Tuning a nanobody against a DUF1805 protein

The target is a DUF1805 domain-containing protein from a Lentisphaerota bacterium: MEIITVGGKQFTSYRIPFSGCNLLFISGETGALGCGYFSLEAANKFGHALAIVSGVNSFHDMMSAEVKACSEKAVEMGVTVGMSGAEALLKMN

The starting nanobody, numbered sequentially rather than by an antibody scheme, is: EVQLVESGGGLVQAGESLRLSCAASGSLSNVVSMGWYRQPPGKQREGVAAIFRDGEEIYAESVKGRFAISKANAKNTVYLQMNSLRPEDTAVYYCKVAERGTTYWGQGTQVTVSS

Computed backbone of the complex, before any changes:
């Protein structure tokens, strides 16, 4: 667990080593950014704001990468496919 | 086809400054982020700084307060101002541009900081 700062706001970030790769997740108060291992089905079912980036191996990568998919709640908060992970985090929080 | 060309690297003394530039030789239409990575000798490449469409910037903790990223959108160019350089900043510095669907990398420019 590591605290990172984007736009003057703090986020809690998690790295889970798994089968030679990292599962990466950055949690804000009201929305989160997940790596490609996470799916949106549960987020849509429960009304959670979640955006997905892929091809990432560090939190810097996650923030710099293109959002590939996002939950319905994330869309309502202004997230679109093609924005950066950092931009999506700020939109959802 | 887009190519990224870095410049501004070199040999400097600890405490001095360098300014890196990275220019894209082609059209960029949907830039997601622009930034800098570095690979220190014998270590993995690591993120240094990035700048986003809305002007938001992120930095590695080791460079906060010393490095500043900026961009010139009309020139498709990203800059890294590196102040108060330390021997630990010695690395090959790579420019990265993330566009929708594609990521581009520069060839790298060597920065060497002697004590």

Every structure and binding outcome here is a computed prediction, and nothing has been measured.

Round 1. Would R53E be preferred over the starting nanobody? Binder R53, in CDR2, forms a salt bridge with target E87 and hydrogen-bonds to the backbone of target G82. Result: No, the start is predicted to bind far better and remains the current lead. The variant finds no reliable pose, probably because reversing the charge turns attraction to E87 into repulsion.

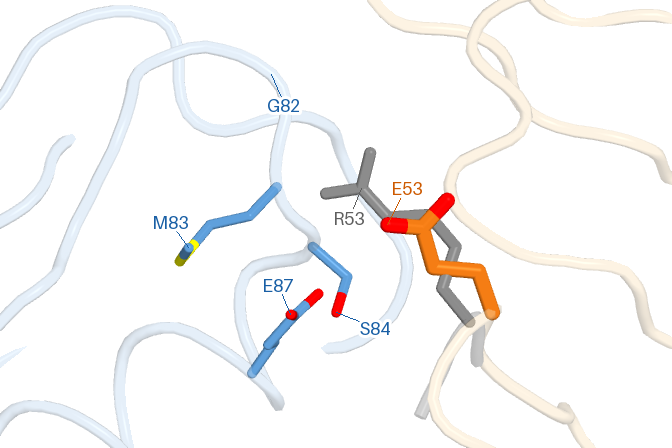
R53E overlaid on the earlier pose near target G82 and E87, with the old side chain gray, the new one orange and target residues blue. Only one of the repeated predictions is pictured each time, with dashes for its possible hydrogen bonds; the text goes by what most predictions agree on, which may be fewer bonds.

Round 2. What happens to binding with V32W? Binder V32, in CDR1, rests against target E66 and S84. Result: Predicted binding drops sharply. The nanobody no longer docks convincingly, suggesting that tryptophan's double ring is too large for the space valine fills.

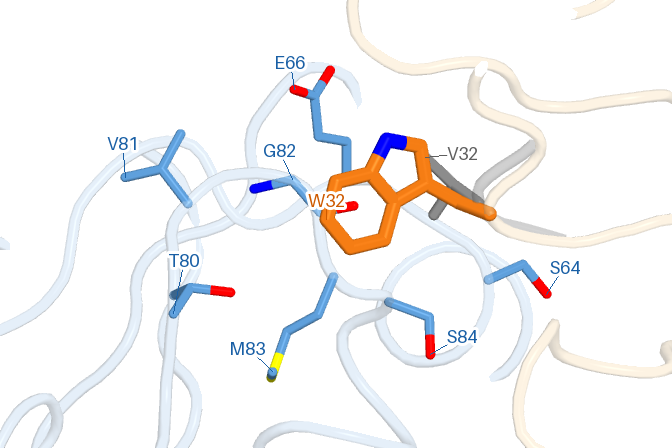
V32W overlaid on the earlier pose, with target E66, M83 and S84.

Round 3. Does the S33T variant lose affinity? Binder S33, in CDR1, sits against target S64 and hydrogen-bonds to its backbone. Result: Yes, predicted affinity falls a long way, and the pose becomes uncertain. Threonine keeps the hydroxyl and adds only a methyl group, so this spot may be too tight for anything larger than serine.

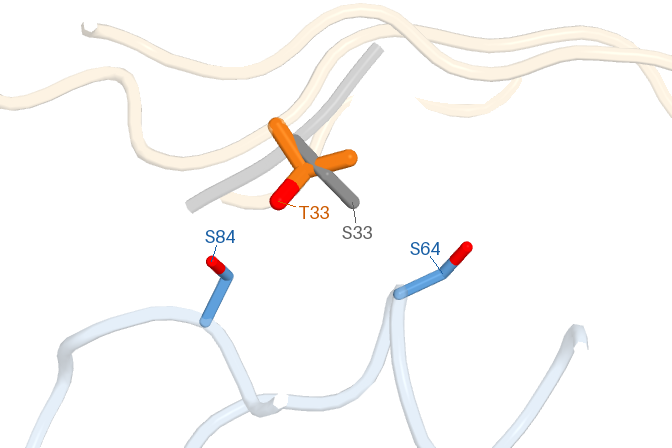
S33T beside target S64 and S84.

Round 4. Does A50V/F52Y/R53F compromise binding? In the binder's CDR2, A50 grazes target H60 and S64, F52 lies across target M63, S64, S84 and A86, and R53 holds target G82 and E87. Result: Yes, predicted binding is much worse, with no dependable pose. Added bulk or the lost salt bridge could be responsible, but the three changes cannot be separated.

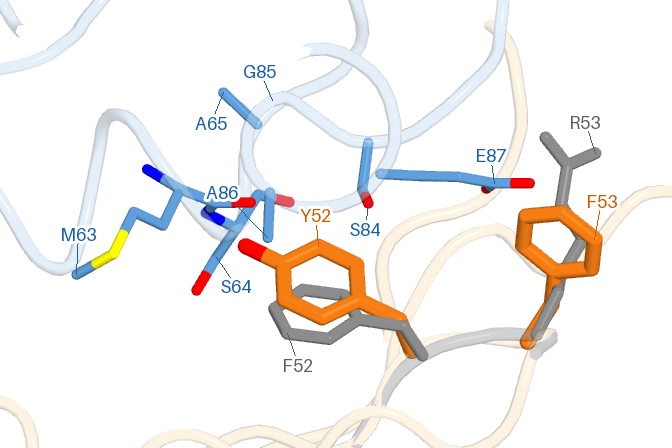
F52Y and R53F overlaid on the earlier pose, near target M63, S64, A86 and E87.

Round 5. How does S33N/E56G/I58F alter recognition of the target? Binder S33 bonds to the backbone of target S64. In CDR2, E56 hydrogen-bonds to the backbone of target G7, and I58 leans on target H60 and M63. Result: Predicted recognition worsens greatly, and no trustworthy complex emerges. Given round 3, enlarging S33 is a suspect, though it is not isolated here.

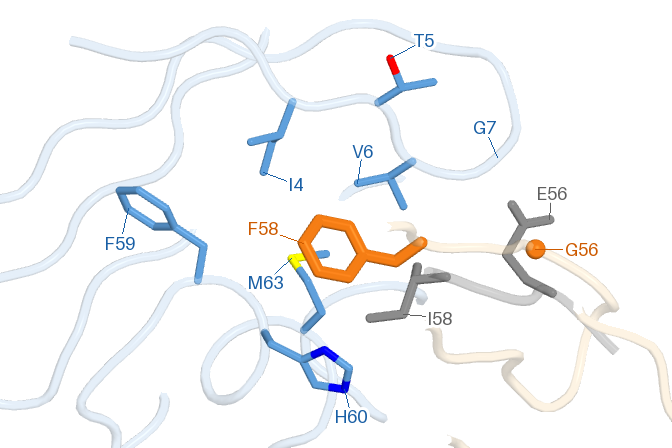
I58F and E56G with target G7, H60 and M63.

Round 6. Does E56D/G101Y impair binding? Binder E56 reaches the backbone of target G7, while G101, in CDR3, hydrogen-bonds through its own backbone to target E66. Result: Yes, predicted binding is badly impaired, so the start still leads. With no settled pose, we can only guess whether aspartate is too short or tyrosine crowds the loop.

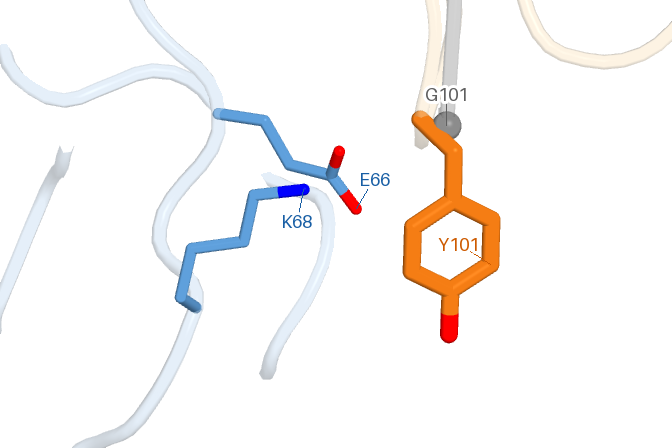
G101Y overlaid on the earlier pose beside target E66 and K68.

Round 7. Would F52V be preferred over the current lead? The ring of binder F52 covers target M63, S64, S84 and A86. Result: Yes, the variant is predicted to bind far better and becomes the current lead. V52 packs against target S84 and E87, and binder D54 now meets E87 too, adding a backbone hydrogen bond. The smaller side chain probably lets CDR2 settle closer to the target helix carrying E87.

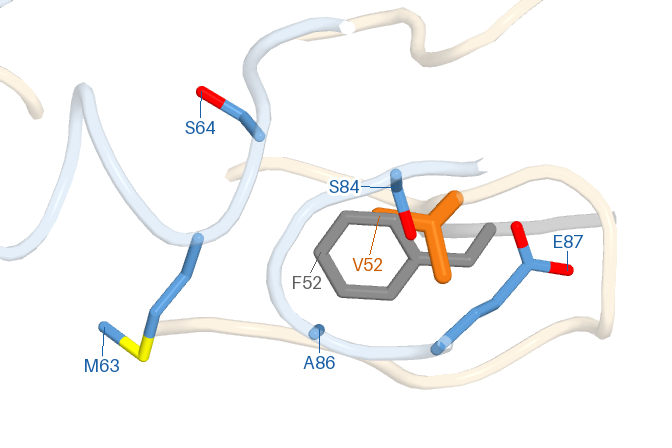
F52V among target M63, S64, S84, A86 and E87.

Round 8. What happens to binding when E57T is introduced? Binder E57, in CDR2, makes no lasting contact with the target. Result: Predicted binding stays about the same, and the change is not kept. Threonine also stays clear of the target, which likely explains why losing the charge matters so little.

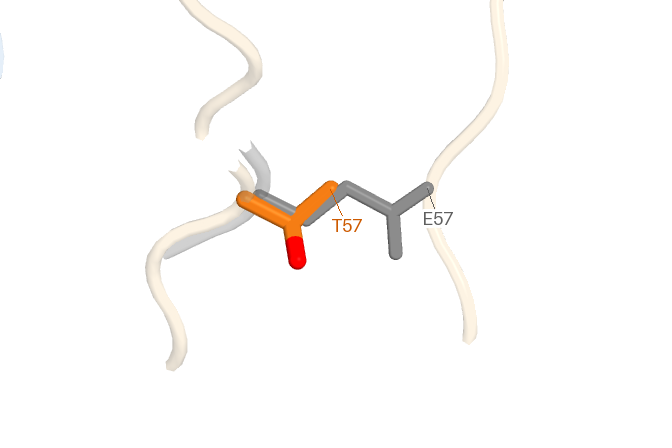
E57T, with no target residue close enough to be drawn.

Round 9. Does the A98H/E99Q variant lose affinity? In the binder's CDR3, A98 just brushes target S64, and E99 is in only glancing contact with target E66. Result: No, predicted affinity is roughly preserved, and the lead stands. H98 packs against target A65 and E66 and hydrogen-bonds to E66, while Q99 remains peripheral. However, binder R53 loses its bond to target G82 and binder R100 its salt bridge with E66, so gains and losses may cancel.

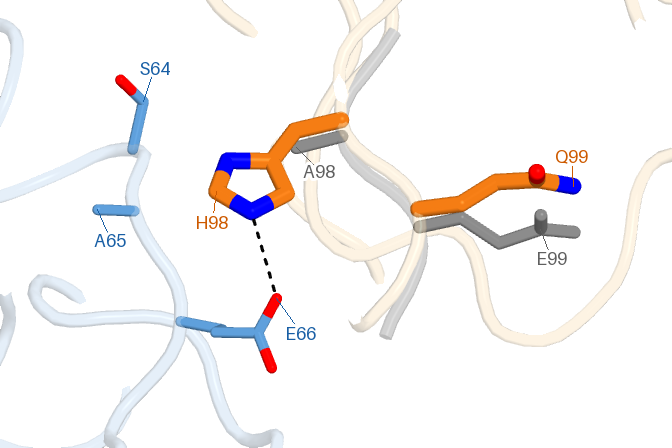
A98H and E99Q near target S64, A65 and E66.

Round 10. Does A50I compromise binding? Binder A50 sits at the edge of contact with target H60 and S64. Result: Yes, predicted binding is weaker, so alanine stays. I50 packs against target M63 and S64, binder E56 reaches target L90, and binder K96 hydrogen-bonds to target S64. These additions do not explain the decline, though the larger side chain may nudge the nanobody into a poorer fit.

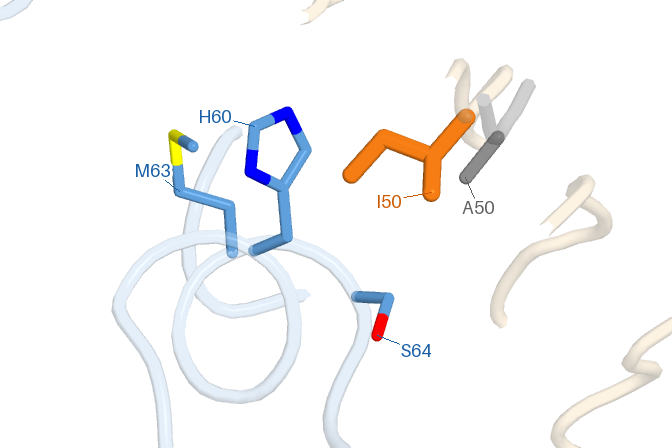
A50I facing target H60, M63 and S64.

Round 11. How does E56V/E57T/I58F alter recognition? In the current lead, binder E56 bonds to the backbone of target G7, E57 has no stable partner, and I58 touches target M63. Result: Predicted recognition improves, and all three changes are carried forward. V56 packs against target L90, and F58 spreads over target H60, M63, S64 and A86, although binder R53 gives up its bond to target G82. Burying more nonpolar surface is the likely benefit. E57T was neutral alone, which points to V56, F58 or both.

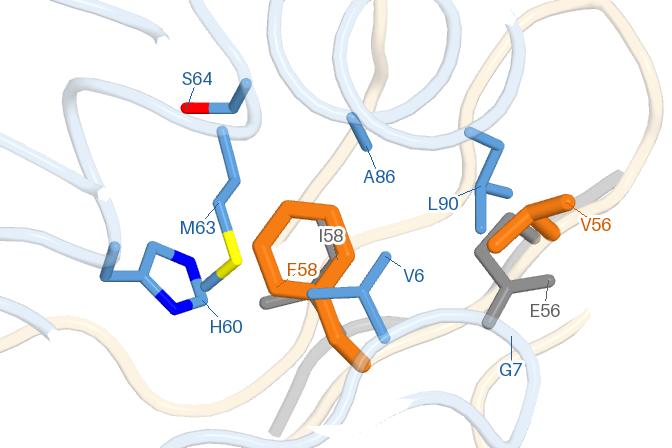
I58F and E56V with target H60, M63, A86 and L90.

Round 12. Does A98H on its own impair binding? Binder A98 makes only faint contact with target S64. Result: No, predicted binding is left essentially intact, and the lead is unchanged. H98 again packs against target A65 and hydrogen-bonds to E66. That bond may only repay the cost of pulling polar groups away from water.

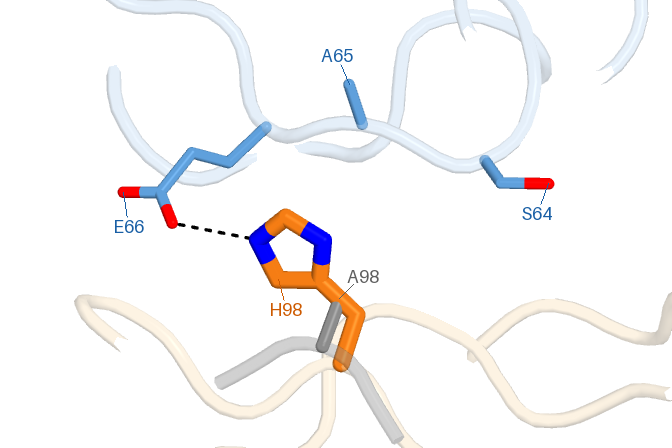
A98H beside target S64, A65 and E66.

Round 13. Would V32L/V52T/E99Y be preferred over the current lead? Binder V32 touches target E66 and S84, V52 touches target S84 and E87, and E99 skims target E66. Result: No, the lead is predicted to bind far better. L32 adds target M83 to its contacts, T52 hydrogen-bonds to target E87, and Y99 finds no steady partner. Binder T57 and K64 gain bonds to target G7 and T5 respectively, while binder R100 stops packing against E66. This suggests a shifted, less favorable pose, but no single change can be blamed.

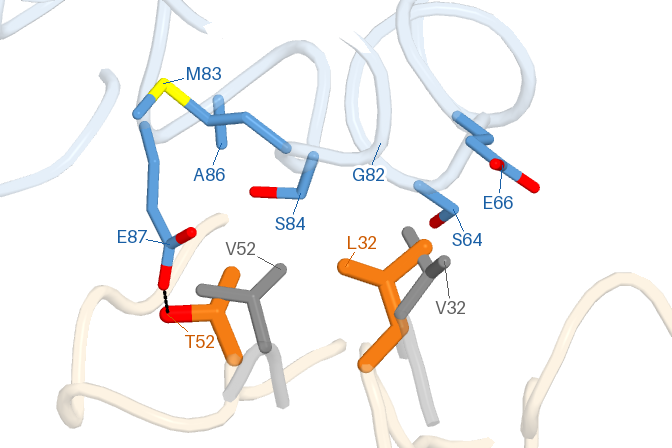
V32L and V52T near target E66, M83, S84 and E87.

Round 14. What happens to binding with S33N/F58S? Binder S33 bonds to the backbone of target S64, and F58 covers target H60, M63, S64 and A86. Result: Predicted binding falls steeply, leaving no credible pose. Either change could do it: asparagine may crowd position 33, and serine cannot replace the broad nonpolar face of phenylalanine.

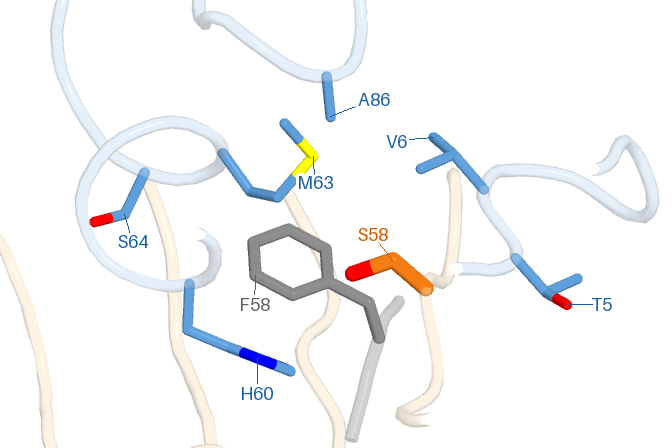
F58S with target H60, M63, S64 and A86.

Round 15. Does the D54R variant lose affinity? Binder D54, in CDR2, packs against target E87 and bonds to it through its backbone, placing two negative charges close together. Result: No, predicted affinity is about the same, and the lead holds. R54 makes no consistent target contact, while binder R53 now packs against E87. Relief from repulsion may be offset by the loss of D54's contacts.

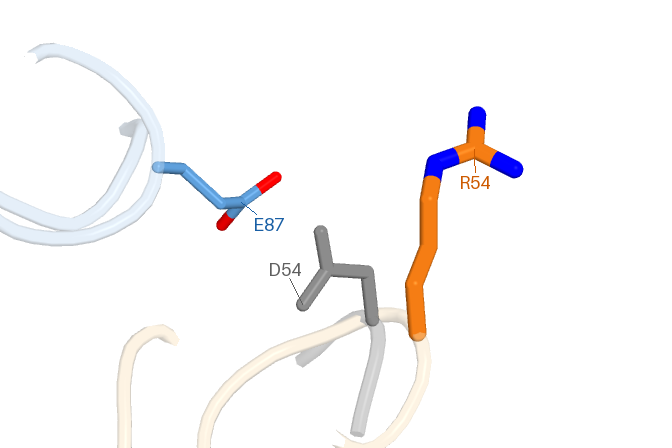
D54R near target E87.

Round 16. Does D54T/G101N compromise binding? Binder D54 sits against the like-charged target E87, and G101 offers target E66 a backbone hydrogen bond. Result: No, it is a predicted improvement, and both changes are kept. T54 retains the packing and backbone bond to E87 and adds a side-chain hydrogen bond. N101 keeps the bond to E66 and gains one to target K68. Neutral polar side chains plausibly suit these charged partners, but neither change is tested alone.

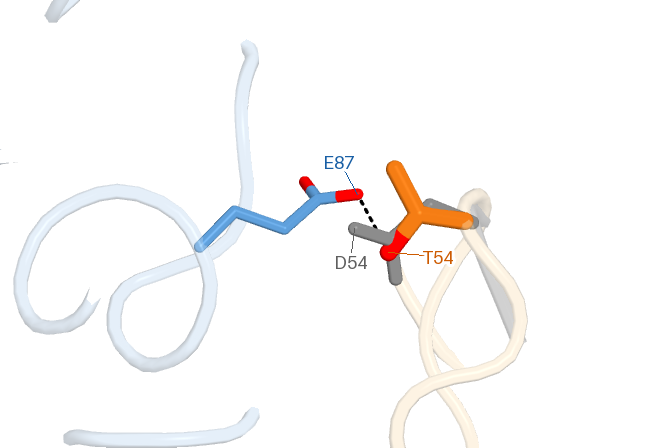
D54T beside target E87.

The best design overall carries F52V/D54T/E56V/E57T/I58F/G101N. It has a confidently modelled interface and is predicted to bind far better than the start.

Its sequence is: EVQLVESGGGLVQAGESLRLSCAASGSLSNVVSMGWYRQPPGKQREGVAAIVRTGVTFYAESVKGRFAISKANAKNTVYLQMNSLRPEDTAVYYCKVAERNTTYWGQGTQVTVSS

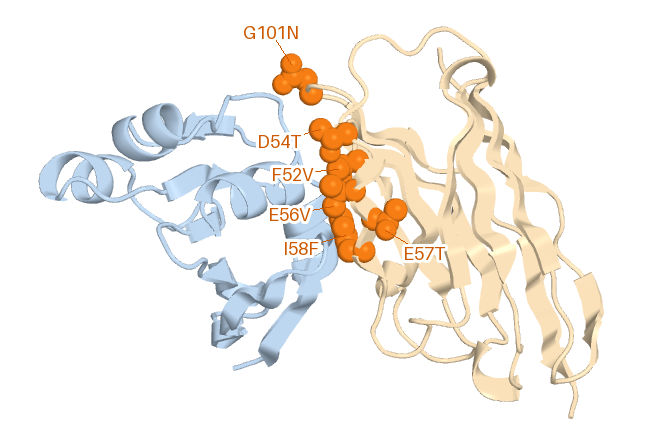
The final complex, with the target pale blue, the binder pale orange and side chains that differ from the start as orange spheres.

So what does this target want? The predictions favor nonpolar cover from CDR2: a compact valine at binder position 52 against target S84 and E87, the clearest single gain, with valine at 56 on target L90 and an aromatic ring at 58 across target H60, M63, S64 and A86. Around the target's charges, they favor hydrogen-bonding partners, with binder T54 on E87 and N101 on E66 and K68.

The rest of the modelled interface is inherited. Binder V32 fits against target E66 and S84, S33 bonds to the backbone of target S64, framework Y37 engages target H60 and D61, and R100 forms a salt bridge with target E66.

The predictions argue against extra bulk at binder positions 32, 33 and 50, and against an acid at 53, even though R53 is not among the final design's main contacts. Threonine at 57 and histidine at 98 make little difference on their own, and several rounds show that extra contacts need not mean better predicted binding.